Biochemist: The target is a DUF7553 family protein from Halobacteria: MEQERLDRARQELQWASEHADAHVRTQLESLEGGLFEEEEGTITKDDPGPKVDRVVEVMEKLDELEGEADHPDVAERIGSASDLLEAYLKNHPEDA

The starting nanobody, numbered sequentially along its chain, is: QVQLQESGGGLVQAGGSLTLSCAVSGLTSSPFTVGWFRQAPGKEREFVAAIRWLTGGTYYTDSVKGRFTISRDNAKNTVFLQMNSLKPEDTAVYYCAADFGGVSSLRTNPNRYDYWGQGTQVTVSS

Structure prediction before any mutation:
């Protein structure tokens, strides 16, 4: 459930970045990397997952980018990723 | 039990302003999104504006951009809709709605929202 939400959020970001204009795409790629591929943000079987502060920061930036996306489908995918991250936080204990 | 109560509706002349309030009570956790919808006679409910509780991110339907502002009170569980430059076509019952599920549906889709207020009438005379 929690891992499924993170996997789904990543998929939405990847789709959005592939279809966004250059400005939005560059920022989406940076946010995805910072959340899923960086040392503390890496999502693997042996990793406890991203920290709450990192996820909230990413959501704040995604919400801004959603308003900047010109393509409705891109905006929808950015919003969906932010929603999935919020659901992840609400179902993930702070000490995890 | 979560309850939403709208207030602030009334009769106003075209070009006028109103502020709607949505008091949210009975919370055990914060909502994901709070939104305003409206329904004119003979029409389906349509999305007006929404705010993400956690980040304060806002969204508006095109017909109200620049005229309406959604906000929330950081100290209270109240969401506001400031309506300026009102037009006769803004006449409708306005509903406040809250989403606690975190589903992937669009913020503009009424089915996303779990709880609804009873509505407040806004009438804009020409």
């Amino acid at each position: 459930m929690e891992q499924e939400r993170l996997d789904r959020a990543r998929q939405e970001l990847q789709w959005a970045s592939e279809h966004a204009d250059a400005h939005v795409r560059t920022q989406l790629e940076s946010l995805e990397g910072g959340l899923f591929e960086e040392e503390e943000g890496t999502i693997t079987k042996d990793d406890p997952g991203p920290k709450v502060d990192r996820v909230v920061e990413v959501m704040e930036k995604l919400d801004e980018l959603e308003g900047e996306a010109d393509h409705p489908d891109v905006a929808e995918r950015i919003g969906s990723a932010s929603d999935l991250l919020e659901a992840y936080l609400k179902n993930h204990p702070e000490d995890a | 039990q979560v309850q939403l109560q709208e207030s602030g509706g009334g009769l106003v002349q075209a070009g006028g302003s109103l502020t709607l309030s949505c008091a949210v009570s009975g919370l055990t956790s914060s909502p994901f999104t709070v939104g305003w919808f409206r329904q004119a006679p003979g029409k389906e409910r349509e999305f007006v504006a929404a705010i993400r509780w956690l980040t304060g991110g806002t969204y508006y339907t095109d017909s109200v951009k620049g005229r309406f502002t959604i906000s929330r009170d950081n100290a209270k569980n109240t969401v506001f809709l400031q309506m300026n430059s009102l037009k006769p076509e803004d006449t409708a019952v306005y509903y406040c709605a809250a989403d606690f599920g975190g589903v992937s549906s669009l913020r503009t889709n009424p089915n996303r929202y779990d709880y609804w207020g009873q509505g407040t009438q806004v009438t804009v005379s020409s």

Structural biologist: All structures and outcomes here are computed, not measured, with each effect coming from a comparison of predicted interfaces.

Biochemist: What does Gly57Val do in the nanobody's CDR2?

Structural biologist: Gly57 has no steady contact with the target. The mutant is predicted to bind better and becomes the parent sequence. Valine rests against the target's Asp63 and Glu64, probably covering helix surface that glycine cannot reach. The nanobody also gains hydrogen bonds from Ser30 to target Lys90 and from Arg52 to the backbone of target Ser82.

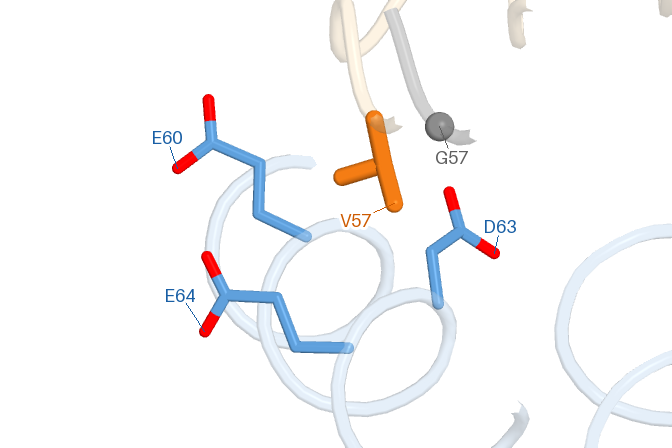
Gly57Val near target Glu60, Asp63 and Glu64, with the old side chain gray, the new one orange and target residues blue. Each close-up shows one of several predicted models, with close polar atoms joined by dashes; only those that persist from model to model count as bonds in the text.

Biochemist: How about Phe32His + Arg52Val + Arg112Lys?

Structural biologist: Phe32, in CDR1, lies against target Asp83, Glu86, Ala87 and Lys90. Arg52 forms salt bridges with target Asp63, Asp83 and Glu86, and Arg112, in CDR3, pairs with Asp83. This mutant ranks far lower, with no reliable placement on the target. Removing a positive charge from among so many acids is a plausible cause, though the changes cannot be separated.

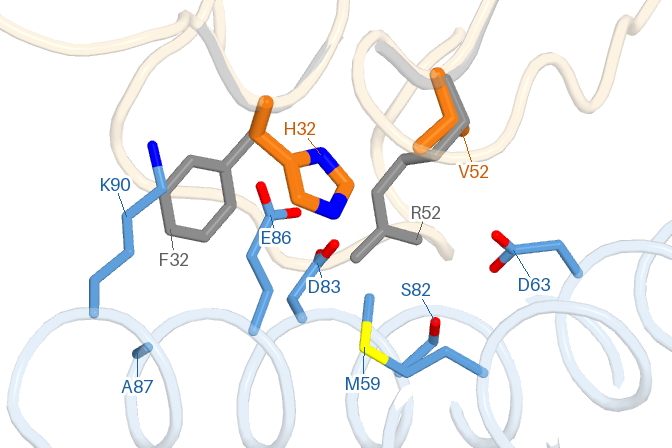
Phe32His and Arg52Val overlaid on the parent's pose, near target Asp63, Asp83, Glu86 and Lys90.

Biochemist: And Leu54Tyr + Arg107Ala?

Structural biologist: Leu54 touches target Met59, while Arg107 makes salt bridges to target Asp63, Glu66 and Asp83. The pair is predicted to weaken binding and is dropped. Tyrosine reaches target Val56, Met59, Glu86 and Leu89, but alanine only grazes Glu66. The nanobody's Arg52 leaves target Ser82 and picks up Glu66. The wider tyrosine contact may not make up for the side chain lost at 107.

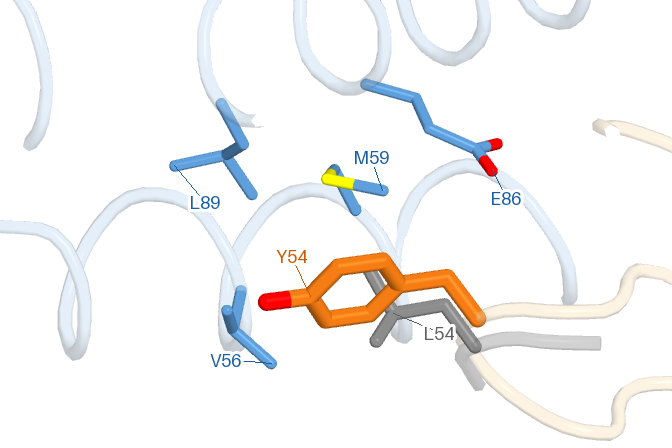
Leu54Tyr with target Val56, Met59, Glu86 and Leu89.

Biochemist: What happens with Arg107Leu + Thr108Ala + Pro110Glu in CDR3?

Structural biologist: Arg107 has those same salt bridges, and neither Thr108 nor Pro110 steadily touches the target. The mutant ranks higher, so all three changes enter the parent sequence. Leucine leans on target Glu66, while Ala108 and Glu110 stay off the interface. The nanobody's Arg52 again trades target Ser82 for Glu66, and its Tyr59 now meets target Gly67 and the Asp63 backbone. Position 107 evidently need not be charged. Leucine may supply packing that alanine lacks, but no single change can take the credit.

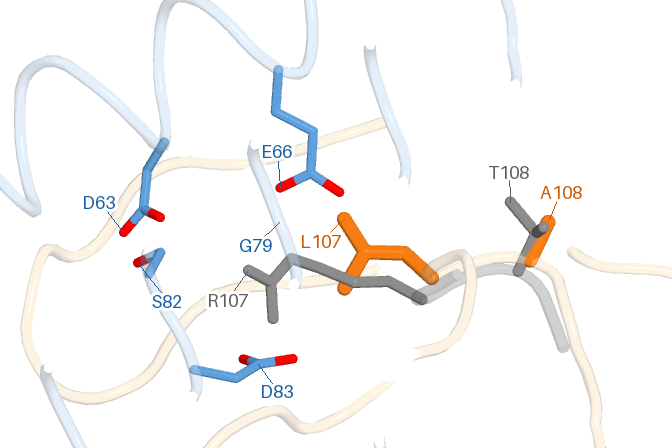
Arg107Leu and Thr108Ala near target Asp63, Glu66 and Asp83.

Biochemist: Where does Val57Ile + Ser104Glu + Arg112Asp lead?

Structural biologist: Val57 sits on target Asp63 and Glu64, Ser104 hydrogen-bonds to target Ser80, and Arg112 pairs with target Asp83. Binding is predicted to be far worse, and the complex has no dependable geometry. Repulsion seems likely, since two new acids approach an acidic surface and one replaces a partner of Asp83.

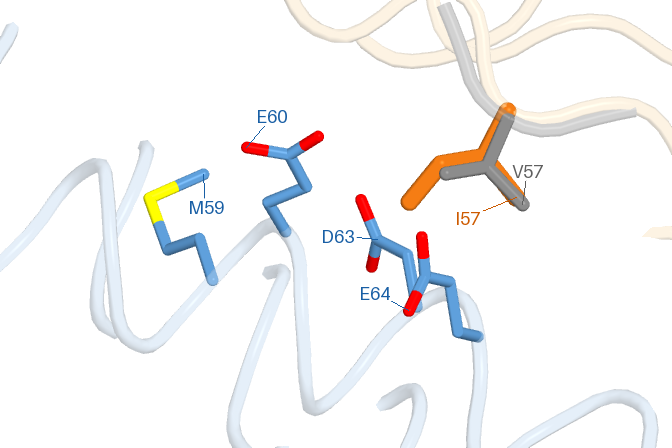
Val57Ile superimposed on the parent's pose, beside target Glu60, Asp63 and Glu64.

Biochemist: What about Arg52His + Val57Arg?

Structural biologist: Arg52 now bridges target Asp63, Glu66 and Asp83, and Val57 covers target Asp63 and Glu64. The mutant ranks far lower, its position on the target uncertain. Histidine is shorter than arginine and mostly neutral, so it probably cannot hold those acids together. A new arginine at 57 does not rescue the mutant.

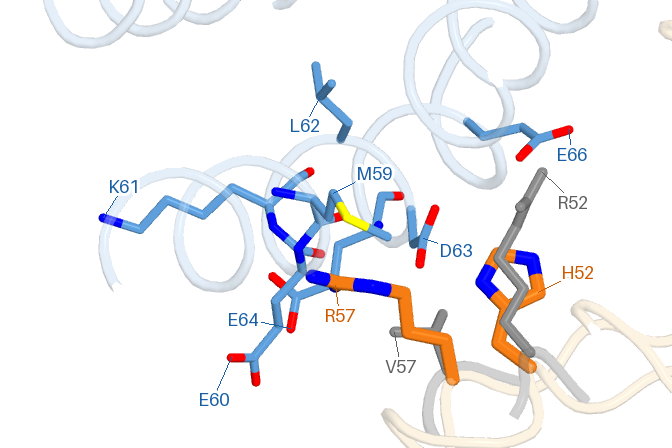
Arg52His and Val57Arg laid onto the parent's pose, near target Asp63, Glu64 and Glu66.

Biochemist: How does Thr55Val + Tyr59Met fare in CDR2?

Structural biologist: Thr55 nestles against target Met59, Glu60 and Asp63 and hydrogen-bonds to Asp63. The nanobody's Tyr59 bonds to that aspartate's backbone and touches target Gly67. The changes are predicted to weaken binding greatly, and no convincing complex emerges. Valine has nearly threonine's shape, but both replacements remove a hydroxyl, so lost hydrogen bonds are a reasonable suspect.

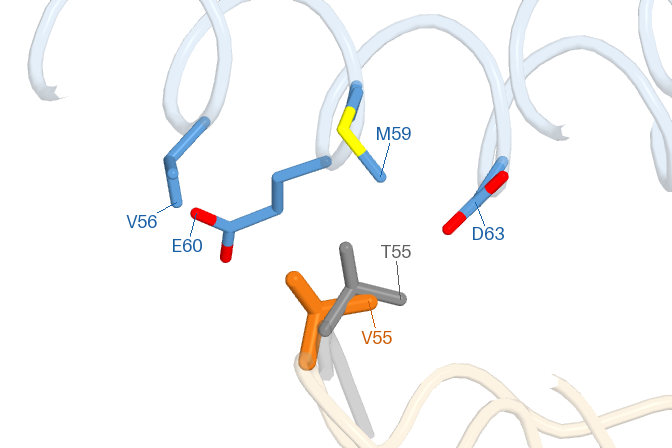
Thr55Val overlaid on the parent's pose, with target Val56, Met59, Glu60 and Asp63.

Biochemist: Take Ser30Glu + Arg52Asp + Leu54Asp.

Structural biologist: Ser30 hydrogen-bonds to target Lys90, Arg52 holds its cluster of acids, and Leu54 contacts target Met59 and Glu86. This one ranks far lower and finds no clear binding position. Aspartates at 52 and 54 would face the target's own carboxylates, which probably outweighs any attraction between the new glutamate and target Lys90.

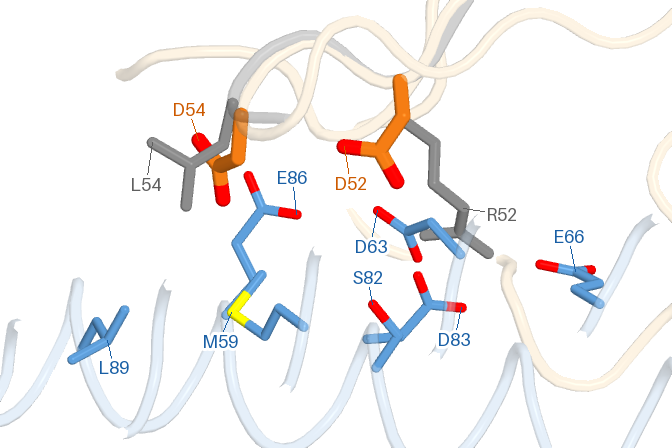
Arg52Asp and Leu54Asp placed on the parent's pose, near target Met59, Asp63, Asp83 and Glu86.

Biochemist: What comes of Leu54Trp + Tyr59Val?

Structural biologist: Leu54 lies on target Met59 and Glu86, and the nanobody's Tyr59 meets target Asp63 and Gly67. The mutant is predicted to bind much worse, with no trustworthy arrangement. Valine cannot make tyrosine's side-chain hydrogen bond. Tryptophan might also fit poorly, although tyrosine finds room at 54, so bulk alone is a doubtful explanation.

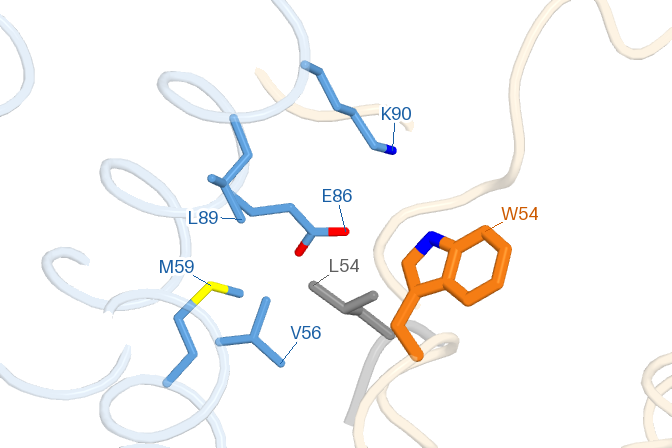
Leu54Trp superimposed on the parent's pose, among target Val56, Met59, Glu86 and Leu89.

Biochemist: And Ser30Arg + Leu106Phe + Leu107Val?

Structural biologist: Ser30 bonds to target Lys90. In CDR3, Leu106 covers target Ala75 and Glu76, and Leu107 covers target Glu66. The mutant ranks far lower, and its docking is unresolved. Arginine could repel Lys90, or the reshaped CDR3 side chains could sit badly on the helices.

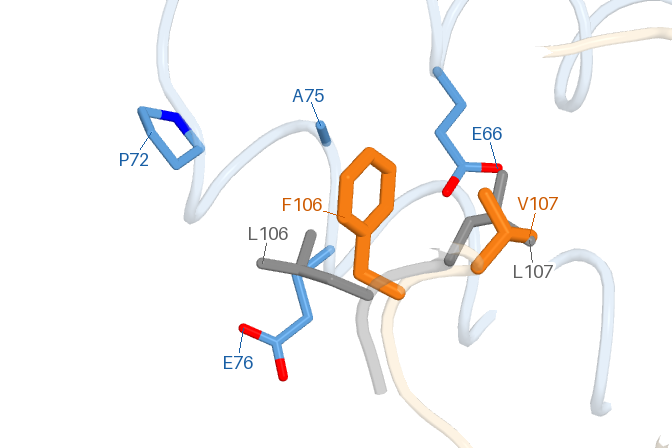
Leu106Phe and Leu107Val with target Glu66, Pro72, Ala75 and Glu76.

Biochemist: What does Arg52Ile do by itself?

Structural biologist: Arg52 lies along target Asp63 and forms salt bridges with it, Glu66 and Asp83. This change alone is predicted to weaken binding severely, leaving no credible complex. Here the effect belongs to one position. A branched hydrocarbon presumably leaves the clustered acids without a countercharge, which also fits the mutants carrying valine, histidine or aspartate there.

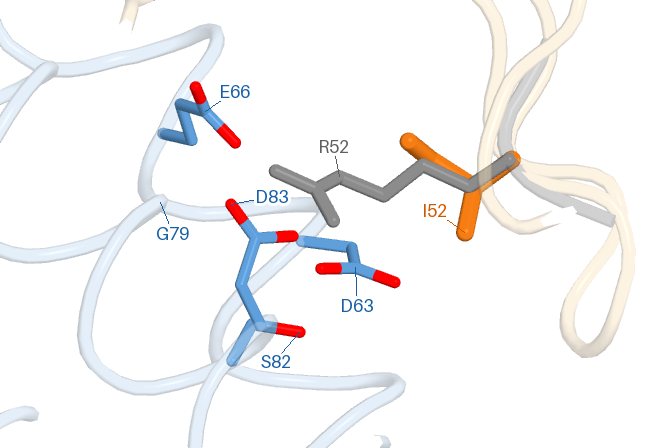
Arg52Ile laid onto the parent's pose, near target Asp63, Glu66 and Asp83.

Biochemist: How about Tyr59Ile + Leu106Gly?

Structural biologist: The nanobody's Tyr59 contacts target Gly67 and the Asp63 backbone, while Leu106 rests on target Ala75 and Glu76. The pair ranks far lower, with no settled placement. Glycine removes the leucine's packing surface and may loosen the loop. Methionine, valine and isoleucine at 59 all appear in much poorer mutants, suggesting that tyrosine matters, though it is never changed alone.

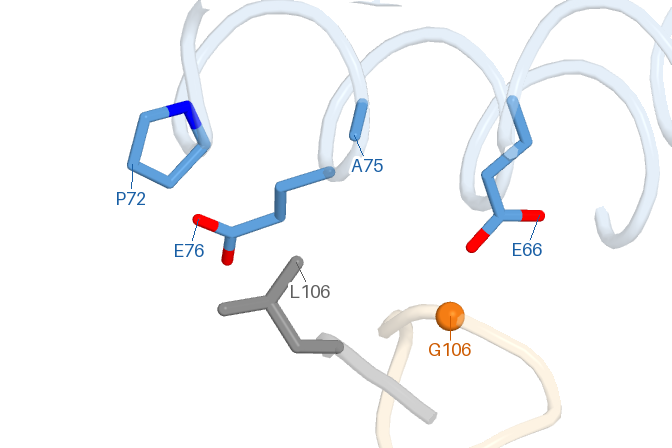
Leu106Gly beside target Glu66, Pro72, Ala75 and Glu76.

Biochemist: What is the effect of Val57Lys + Ser105Arg?

Structural biologist: Val57 contacts target Asp63 and Glu64, and Ser105 just brushes target Glu76. The mutant is predicted to bind far worse, and its orientation is unclear. Positive charge near acids is apparently not enough. These long side chains may not fit where compact ones do.

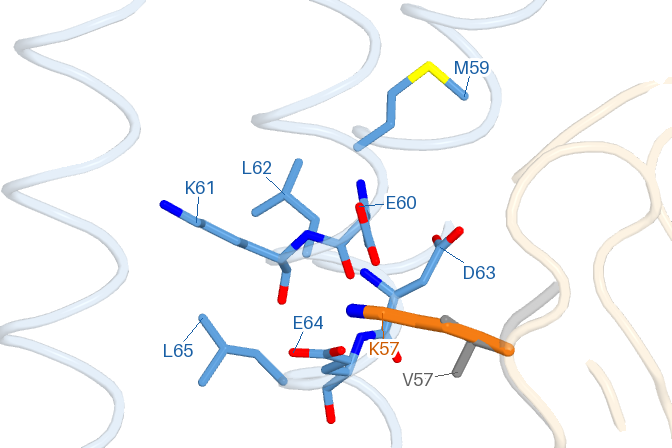
Val57Lys overlaid on the parent's pose, near target Glu60, Asp63 and Glu64.

Biochemist: And Arg52Lys + Val103Tyr + Leu106Ser?

Structural biologist: Arg52 bridges target Asp63, Glu66 and Asp83, Val103 skims Asp83, and Leu106 lies on target Ala75 and Glu76. The mutant ranks lower and is set aside. Lysine does keep those salt bridges, supporting the need for positive charge at 52. Tyrosine reaches target Ser80, Asp83 and Leu84, but Ser106 hardly meets Glu76, and the nanobody's Ser104 loses its bond to Ser80. Those CDR3 losses may explain the decline.

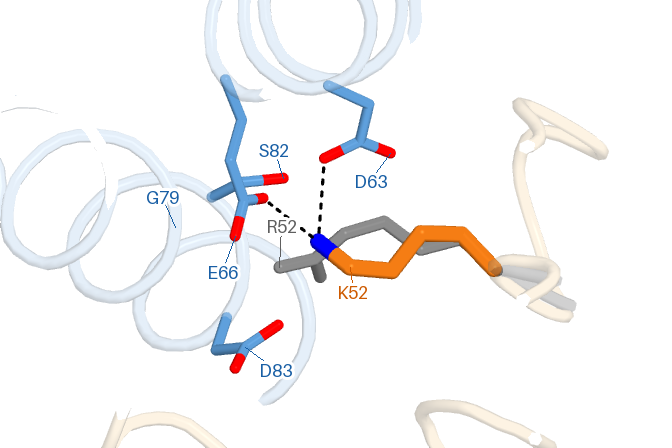
Arg52Lys with target Asp63, Glu66, Ser82 and Asp83.

Biochemist: What about Ser30Arg + Leu54Phe + Val57Trp?

Structural biologist: Ser30 bonds to target Lys90, Leu54 touches target Met59 and Glu86, and Val57 sits on target Asp63 and Glu64. Together the changes are predicted to weaken binding sharply, with no well-defined complex. Tryptophan may crowd the helix, and arginine again lands near Lys90, but their shares are unknown.

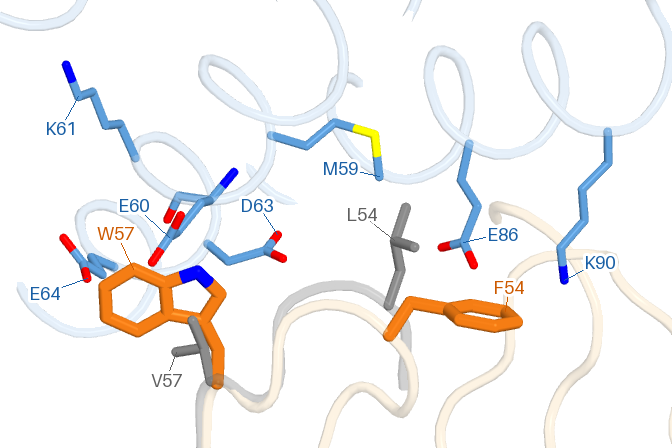
Val57Trp and Leu54Phe placed on the parent's pose, near target Met59, Asp63, Glu64 and Glu86.

Biochemist: How does Asn111Glu + Arg112Lys turn out?

Structural biologist: Asn111 has no lasting target contact, and Arg112 pairs with target Asp83. The mutant is predicted to bind better and becomes the parent sequence. Lysine keeps the salt bridge and Glu111 stays off the target, so the contacts do not explain the gain. It does suggest that Arg112Lys is not the main problem in the earlier mutant with Phe32His and Arg52Val.

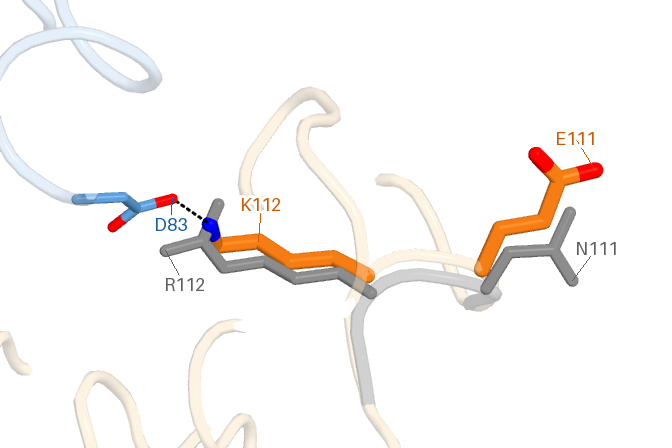
Arg112Lys and Asn111Glu with target Asp83.

Biochemist: And Val34Met + Phe100Leu?

Structural biologist: Neither Val34 in CDR1 nor Phe100 in CDR3 steadily touches the target. The mutant ranks higher, and both changes are kept. The new residues also stay clear of the target, so any benefit is presumably indirect, perhaps through packing that supports the loops.

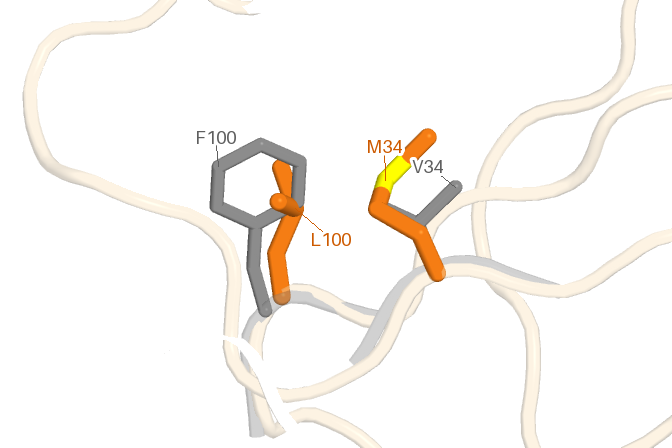
Val34Met and Phe100Leu, with no target residue close enough to be drawn.

Biochemist: Which design is best overall?

Structural biologist: The one carrying Val34Met + Gly57Val + Phe100Leu + Arg107Leu + Thr108Ala + Pro110Glu + Asn111Glu + Arg112Lys. It is predicted to bind far better than the starting nanobody, with a confidently modelled interface.

Its sequence is: QVQLQESGGGLVQAGGSLTLSCAVSGLTSSPFTMGWFRQAPGKEREFVAAIRWLTGVTYYTDSVKGRFTISRDNAKNTVFLQMNSLKPEDTAVYYCAADLGGVSSLLANEEKYDYWGQGTQVTVSS

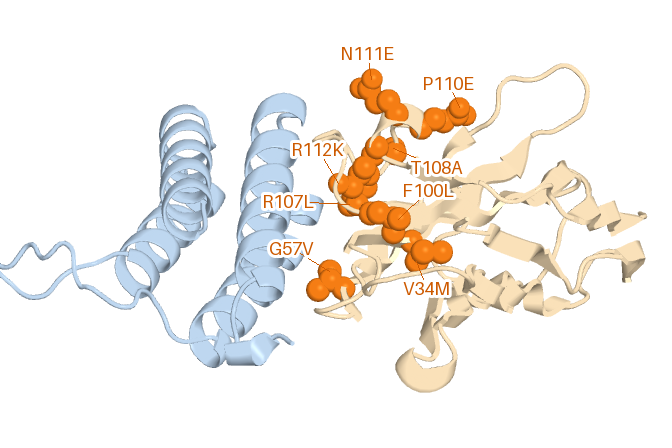
The whole final complex, with the target pale blue, the nanobody pale orange and side chains that differ from the start as orange spheres.

Biochemist: So what does this target want from a binder?

Structural biologist: The predictions favor well-placed positive charges on its acidic helices, surrounded by close packing. Nanobody position 52 needs a long, positive side chain, preferably arginine, for target Asp63, Glu66 and Asp83. Lysine or arginine at 112 also pairs with Asp83, although the nanobody's Asp99 remains close to that like charge.

Around these, the favored design puts compact Val57 on target Asp63 and Glu64, Leu54 on target Met59, Leu106 on target Pro72, Ala75 and Glu76, and Leu107 on target Glu66. Its Phe32 covers target Asp83, Glu86, Ala87 and Lys90. Hydroxyl-bearing residues add hydrogen bonds: Thr55 and Tyr59 to target Asp63, and Ser30 to target Lys90.

The predictions most clearly disfavor losing the charge at 52. On evidence from combined changes, they also disfavor acids facing the target's acids, long or bulky residues at 57, arginine at 30, shrinking Leu106, and removing the hydroxyls at 55 and 59.